Fitting a nanobody to adenosylcobinamide kinase

How can a binder grip a surface where small hydrophobic side chains lie among charges and exposed backbone? It has to cover the greasy parts while finding partners for the polar groups it takes out of water. That is the problem at this site on adenosylcobinamide kinase/adenosylcobinamide-phosphate guanylyltransferase from Bacillota.

Target sequence: MIMITGGSFQNKTAYAMKATGLTESDIIDGAVCTAKDALEAKGIRNYHTLVKRIFMSGEDPLAFTEKLCKASAEAIIMDETGSGIVPIDKNDRLIREAVGRCGCIIAQNCHTVVRVCCGIPTIIKGAEK

Starting nanobody: QVQLVESGGGSVQAGGSLRLSCAASGQTDSIRKVGWFRQAPGKEREGVAALLIVLGVTYYADSVKGRFTVSLDNAKNTVYLQMNSLKPEDTALYYCAAGKRASSIKPRPSEYDYWGQGTQVTVSA

A model of the two together, with the target as the first chain:
């Protein structure tokens, strides 16, 4: 499983498809998918938004993420946490923390983690030279 | 379609070295990973090394770590397996394989779409 993170979602998804050979139809949108569809998907973009949706539903996004890492996913694409204004709302702070912790769970279960900035990928886990 | 042709197999004494080559031709732009597999007589085919082409990430089976090195020459569309400190238990038919998907790094035969015919490696005591 591969994790793609960074600030630009369009560049991240395009890079993930290039690196993995996944097509657009293989990648579901975490902003609108069901939890069941996510567990069956080969690729998931906007995973940070899926974490938010699971949190707001009263479910445990960390437990869901642990289950996801043992399912069918080949690529997880999500925005970086902590690169913006700290939210005033308590729920938004808790969601930001949950997204960060889910990112750590995903990264631990990936053989490769890539950060993409302005279309330039940097391997931050699994690089071998 | 992609065609793979292995070469560089042969006989060598224990402790020796061989370099296998795998020349790729056809629609090679669709390839995302390459792998080396081996099959000894009476045994199942096992993955020994893999390379994720776009990422440049490599995998080695524990039995060959530190002894084998996989590499790619993009200009020649050729994958290499450098085999050092060879042991009699490395004796096998070695296959090159290529996959359209880089879904996992550990080489599983079912994840590879194209296969070479194999090249024999024999390591004598």
């Amino acid at each position: 499983m591969i994790m793609i993170t960074g600030g630009s979602f369009q560049n991240k998804t395009a890079y993930a498809m290039k690196a993995t050979g996944l097509t657009e139809s293989d990648i579901i949108d975490g902003a609108v998918c069901t939890a069941k569809d996510a567990l069956e998907a080969k690729g998931i973009r906007n995973y940070h938004t899926l974490v938010k949706r699971i949190f707001m539903s009263g479910e445990d996004p960390l437990a869901f993420t642990e289950k996801l890492c043992k399912a069918s996913a080949e690529a997880i694409i999500m925005d970086e946490t902590g690169s913006g204004i700290v939210p005033i709302d308590k729920n938004d702070r808790l969601i930001r923390e949950a997204v960060g912790r889910c990112g750590c769970i995903i990264a631990q279960n990936c053989h490769t983690v890539v950060r993409v900035c302005c279309g330039i990928p940097t391997i931050i886990k699994g690089a071998e030279k | 379609q992609v065609q793979l042709v292995e070469s560089g197999g042969g006989s060598v004494q224990a402790g020796g070295s061989l370099r296998l080559s795998c020349a790729a031709s056809g629609q090679t732009d669709s390839i995302r990973k390459v792998g080396w597999f081996r099959q000894a007589p009476g045994k199942e085919r096992e993955g020994v090394a893999a390379l994720l082409i776009v990422l440049g990430v490599t995998y080695y089976a524990d039995s060959v770590k530190g002894r084998f090195t996989v590499s790619l020459d993009n200009a020649k569309n050729t994958v290499y397996l450098q085999m050092n400190s060879l042991k009699p238990e490395d004796t096998a038919l070695y296959y090159c394989a290529a996959g359209k998907r880089a879904s996992s790094i550990k080489p599983r035969p079912s994840e590879y779409d194209y296969w070479g015919q194999g090249t024999q490696v024999t390591v004598s005591a």

All structures and outcomes here are computed rather than measured, and real binding may differ. Numbering is sequential along each chain, with no antibody scheme, and every edit is to the binder.

At the start, the binder's CDR2 rests Val54 and Leu55 around target Ala19, and Val57 on target Gly126. In CDR1, Arg32 hydrogen-bonds to the backbone of target Lys18. In CDR3, Arg101 forms a salt bridge with target Glu74, which binder Ser103 also touches, while Ala102 pairs backbones with target Thr20 and Ile105 leans on target His111. This design is the first running best, and each variant is built on the running best of the moment.

What does L52Q/K100S/S104Q do? It ranks worse than the start. The original residues only graze the target, Leu52 and Ser104 at its His111 and Lys100 at its Thr20 and Gly21. The variant cannot be placed reliably, and such light contacts do not explain the loss.

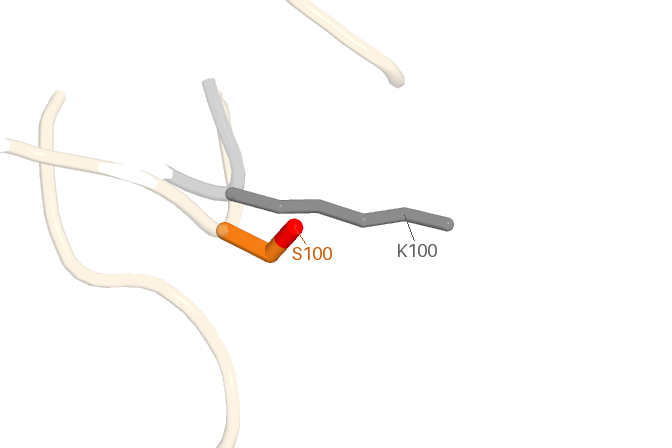
K100S, with the old side chain gray and the new one orange; target residues, blue in other close-ups, are too distant to be drawn. Only one of the repeated predictions is pictured each time, with dashes for its possible hydrogen bonds; the text goes by what most predictions agree on, which may be fewer bonds.

How does L52F/R101K/I105F fare? It scores below the running best, with no dependable binding geometry. Lysine keeps the charge of binder Arg101 but may bridge to target Glu74 less well, and two new rings could crowd target His111.

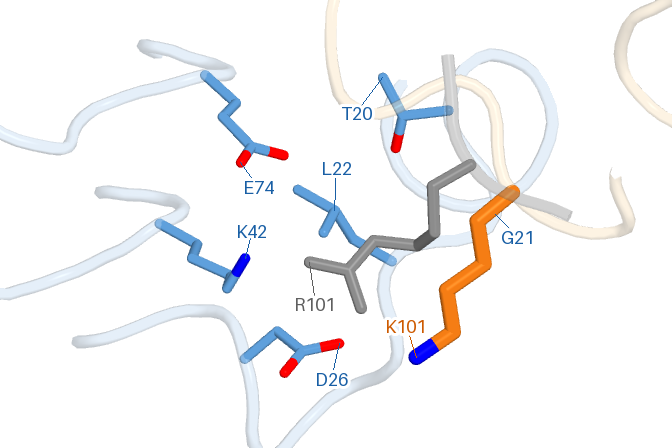
R101K among target Leu22, Asp26, Lys42 and Glu74.

What comes of R32S/V57Y/A102I? It is predicted to be very harmful. Its placement is uncertain, but serine is probably too short for the bond that binder Arg32 makes to target Lys18. Branched isoleucine may also hinder the backbone pairing with target Thr20.

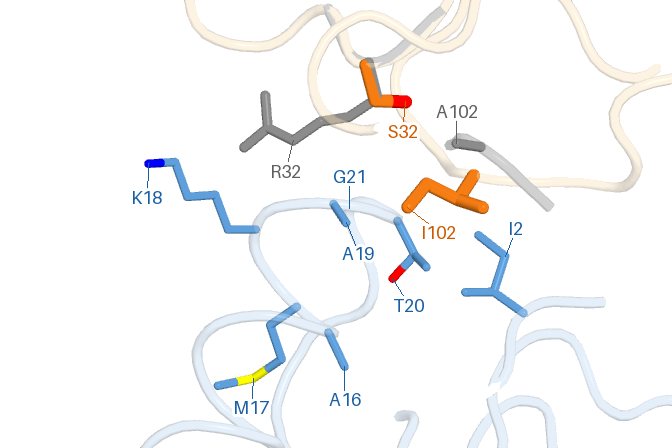
A102I and R32S, overlaid on the earlier pose, near target Lys18, Thr20 and Gly21.

And L52Y/R101A/S104N? This variant ranks far worse, and its contacts are unresolved. Alanine cannot supply binder Arg101's salt bridge to target Glu74 and offers little to target Gly21 and Leu22. That is a plausible cost, though both edits beside target His111 may contribute.

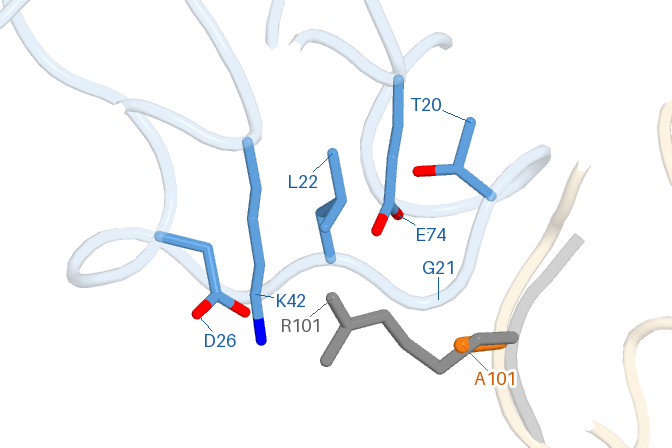
R101A, overlaid on the earlier pose, with target Gly21, Leu22 and Glu74.

Where does L52H/S104G/I105P land? It scores below the running best. All three positions border target His111. No trustworthy pose emerges, but flexible glycine next to rigid proline could reshape CDR3.

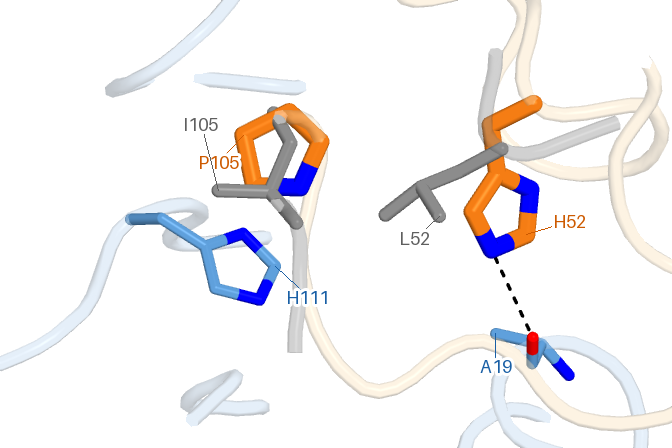
I105P and L52H with target Ala19 and His111.

What is the effect of L52M/G56A/A102S? It is computed to be unfavorable. Binder Gly56 has no lasting target contact, and serine could in principle keep Ala102's backbone bond to target Thr20. With the new pose in doubt, the cause stays unclear.

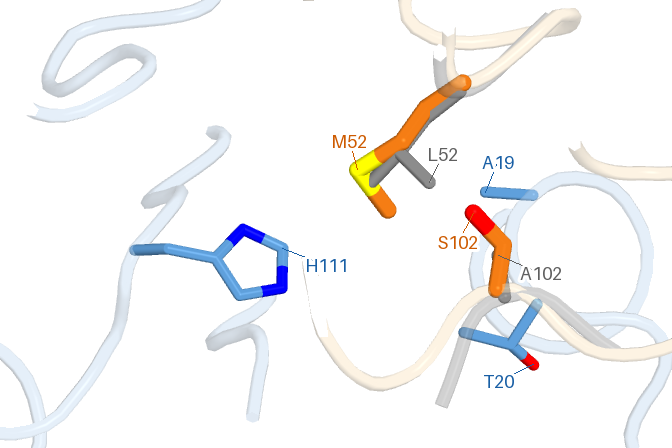
A102S and L52M with target Ala19, Thr20 and His111.

How does V54L/V57Y/S103Q compare? It ranks far worse. Each edit enlarges a side chain already touching the target, at its Lys18 and Ala19, its Gly126 and its Glu74 respectively. Crowding is a reasonable guess, with no reliable structure to confirm it.

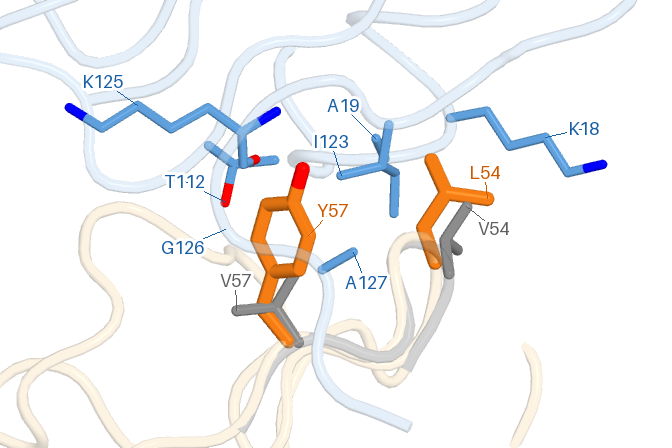
V54L and V57Y, overlaid on the earlier pose, near target Lys18, Ala19 and Gly126.

What happens with L55I/G99A/S103T? It is predicted to be helpful, and all three edits enter the running best. Binder Leu55 touches target Tyr15, Ala19 and Thr112; isoleucine gives up Tyr15 but adds the target's Ile2, Val114 and Ile123, suggesting that its branching better fits these hydrophobic strand residues. Binder Val57 also reaches target Ile123.

Binder Thr103, a methyl group larger than serine, stays against target Glu74 and now hydrogen-bonds to it. It also meets target Thr20 and Leu22, and its backbone bonds to target Met1 and His111. Binder position 99 makes no consistent contact before or after. The gain cannot be assigned to any one edit.

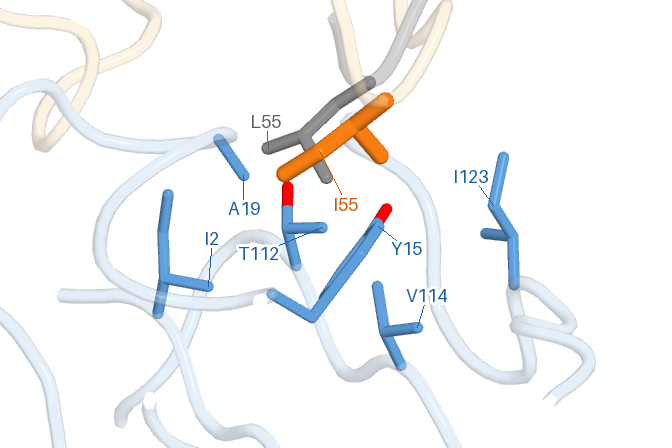
L55I with target Ile2, Tyr15, Ala19, Thr112, Val114 and Ile123.

What about R32K/V34A/I105R? It scores above the running best and replaces it, carrying all three edits forward. Where binder Ile105 rests on target His111 and Ala127, arginine lies along target His111 and Gly126 and hydrogen-bonds to the backbone of each. Its long reach and several donors suit exposed carbonyls, which may explain the gain. Binder Lys32 keeps the old contacts with target Lys18 and Gly21, position 34 stays off the interface, and Val57 loses target Gly126.

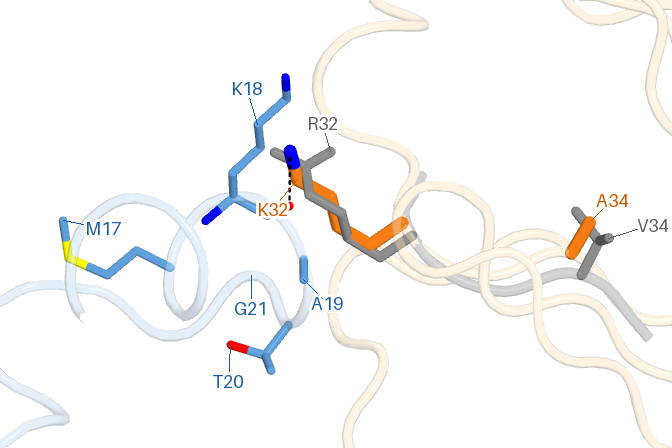
R32K and V34A with target Met17 through Gly21.

What does L52A/V57L/A102G bring? It is expected to reduce affinity greatly. Binder Leu57 spreads beyond target Ile123 to Thr112, Gly126 and Ala127, and binder Gly102 keeps its backbone bond. However, binder Ala52 falls out of contact, Ile55 loses target Ile2 and Val114, and Arg105 loses its bond to target His111. Added contact in one place seems to come at the expense of a better fit nearby.

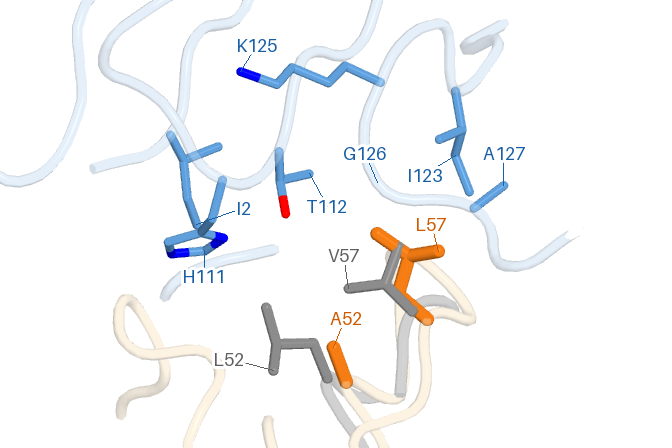
V57L and L52A with target His111, Thr112, Ile123 and Gly126.

How does K32Y/A102G/R105P turn out? It ranks worse. Binder Tyr32 lies over target Ala19 through Gly21 without lysine's bond to target Lys18. Binder Pro105 still touches target His111 but cannot donate hydrogen bonds. Gly102 preserves the binder's backbone pairing and new contacts appear elsewhere, yet its Val54 slips off target Lys18, and its Ile55 off target Ile2 and Thr112.

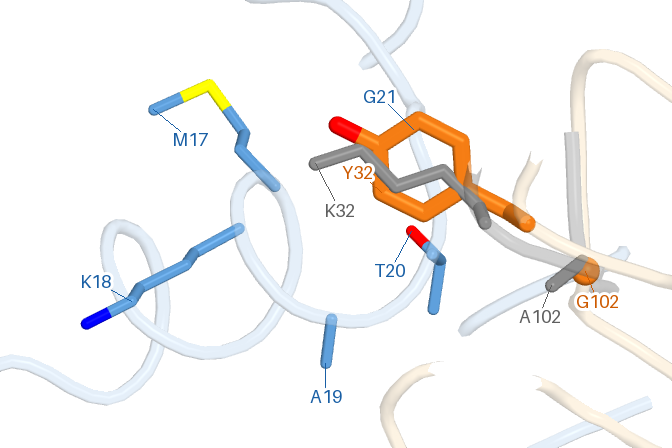
K32Y and A102G near target Lys18, Ala19, Thr20 and Gly21.

What follows from L52Y/T103G/R105P? It is computed to be strongly unfavorable, and no convincing pose is found. The binder loses the side chains that bond to target Glu74, His111 and Gly126, which probably loosens CDR3.

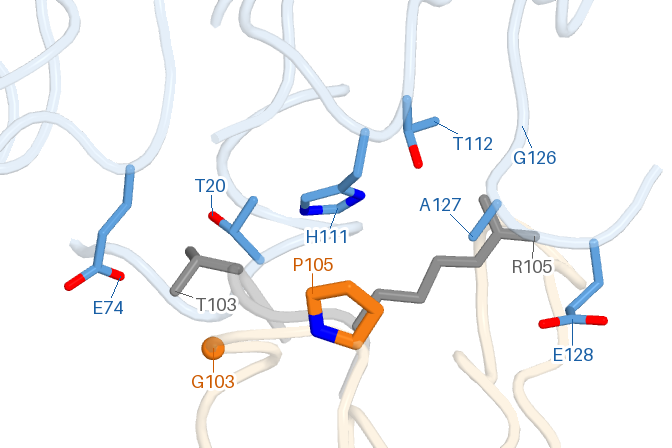
T103G and R105P with target Thr20, Glu74, His111 and Gly126.

Where does T58I/A102Q/R105K stand? It scores far below the running best. Its geometry is uncertain, but lysine may fail to span target His111 and Gly126 as arginine does, and glutamine may crowd target Thr20. Binder Thr58 only brushes target Glu128, offering little clue.

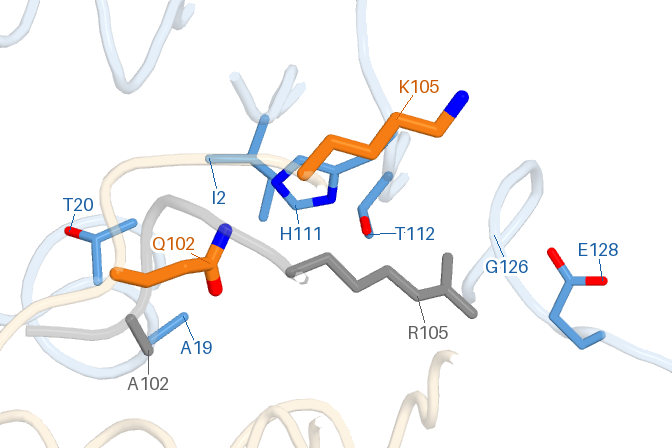
R105K and A102Q with target Thr20, His111 and Gly126.

And K32L/V57T/T58S? It is predicted to be very harmful, with no settled placement. Leucine's side chain cannot hydrogen-bond to target Lys18, and threonine puts a hydroxyl where binder Val57 meets hydrophobic target Ile123. Either could matter.

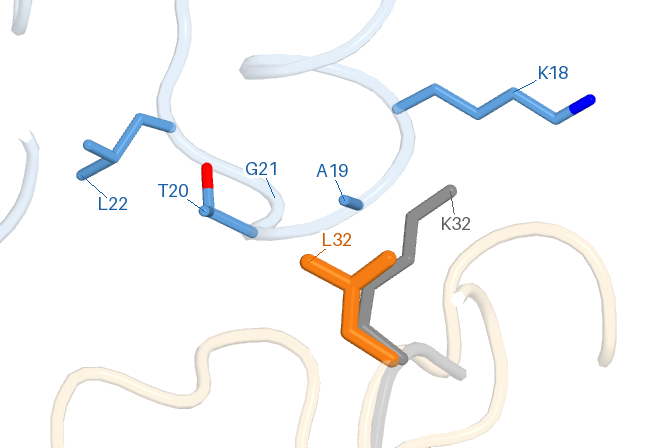
K32L, overlaid on the earlier pose, beside target Lys18 through Leu22.

How does L52P/I55Q/R101K perform? It ranks far worse, and the new contacts cannot be trusted. Glutamine would bring a polar amide into the hydrophobic patch, and proline may distort CDR2. Lysine may also struggle to replace binder Arg101, which now bridges both target Asp26 and Glu74.

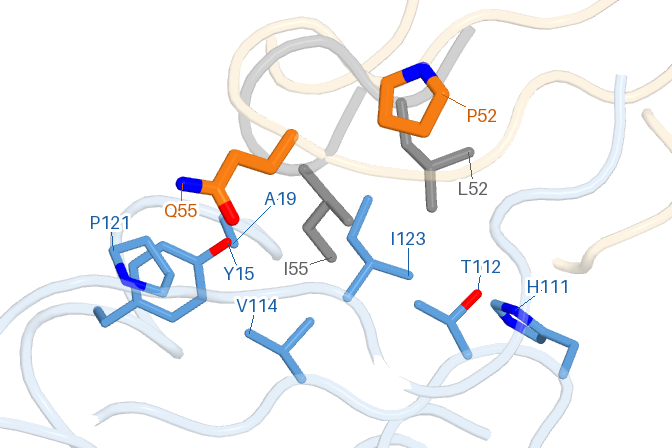
I55Q and L52P, overlaid on the earlier pose, near target His111, Val114 and Ile123.

What results from I55L/T103G/S104Q? It is expected to reduce affinity sharply. Binder Leu55 returns to target Tyr15, Ala19 and Thr112, abandoning Ile2, Val114 and Ile123, so shape appears to matter even at equal size. Binder Gly103 keeps only its backbone bond to target His111, and Gln104 merely skims target Met1 and His111. The binder's Arg105 also loses both hydrogen bonds, and its Val57 leaves target Ile123.

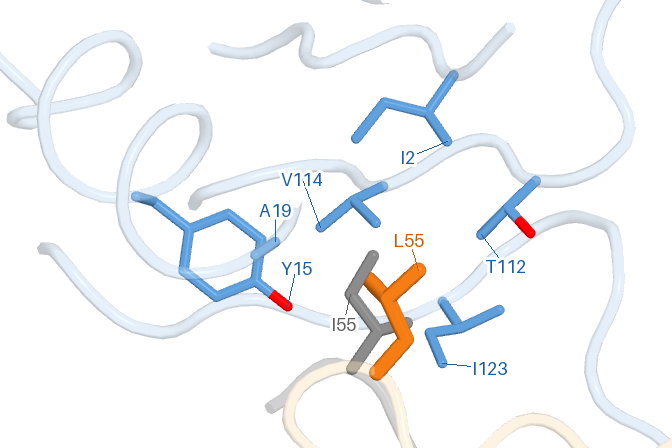
I55L with target Ile2, Tyr15, Ala19, Thr112, Val114 and Ile123.

What does V54N/K100V/R105K do? It scores far below the running best and yields no clear pose. Polar asparagine may suit target Lys18 and Ala19 less well than valine. Lysine at binder position 105 again accompanies a large loss, although it is never tested alone.

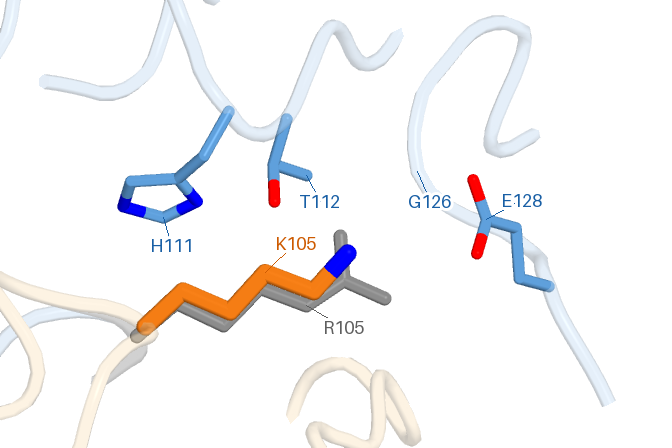
R105K with target His111, Thr112, Gly126 and Glu128.

The overall best design carries R32K/V34A/L55I/G99A/S103T/I105R. It ranks far better than the start, and its interface is predicted with moderate confidence.

Final sequence: QVQLVESGGGSVQAGGSLRLSCAASGQTDSIKKAGWFRQAPGKEREGVAALLIVIGVTYYADSVKGRFTVSLDNAKNTVYLQMNSLKPEDTALYYCAAAKRATSRKPRPSEYDYWGQGTQVTVSA

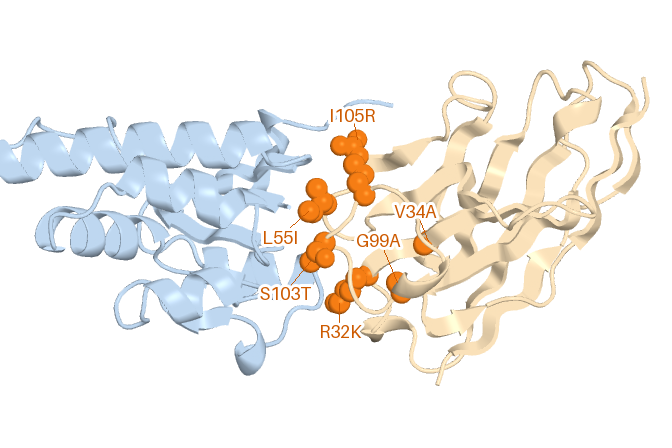
The final complex, with the target pale blue, the binder pale orange and side chains that differ from the start as orange spheres.

What does this target want from a binder? In CDR2, the predictions favor compact, branched hydrophobic residues: Ile55 against target Ile2, Val114 and Ile123, flanked by the binder's Val54 and Val57. In CDR3, they favor Arg101 for target Asp26 and Glu74, a small Ala102 paired with target Thr20, and Thr103 bonded to target Glu74. Exposed target backbone appears best served by long hydrogen-bond donors, the binder's Lys32 or Arg32 and its Arg105.

The predictions disfavor variants that make the CDR2 contacts polar or bulkier, strip out those donors, replace binder Arg101, or put glycine or proline at binder positions 102 to 105. Because the edits always come in groups, each single-position preference remains an inference.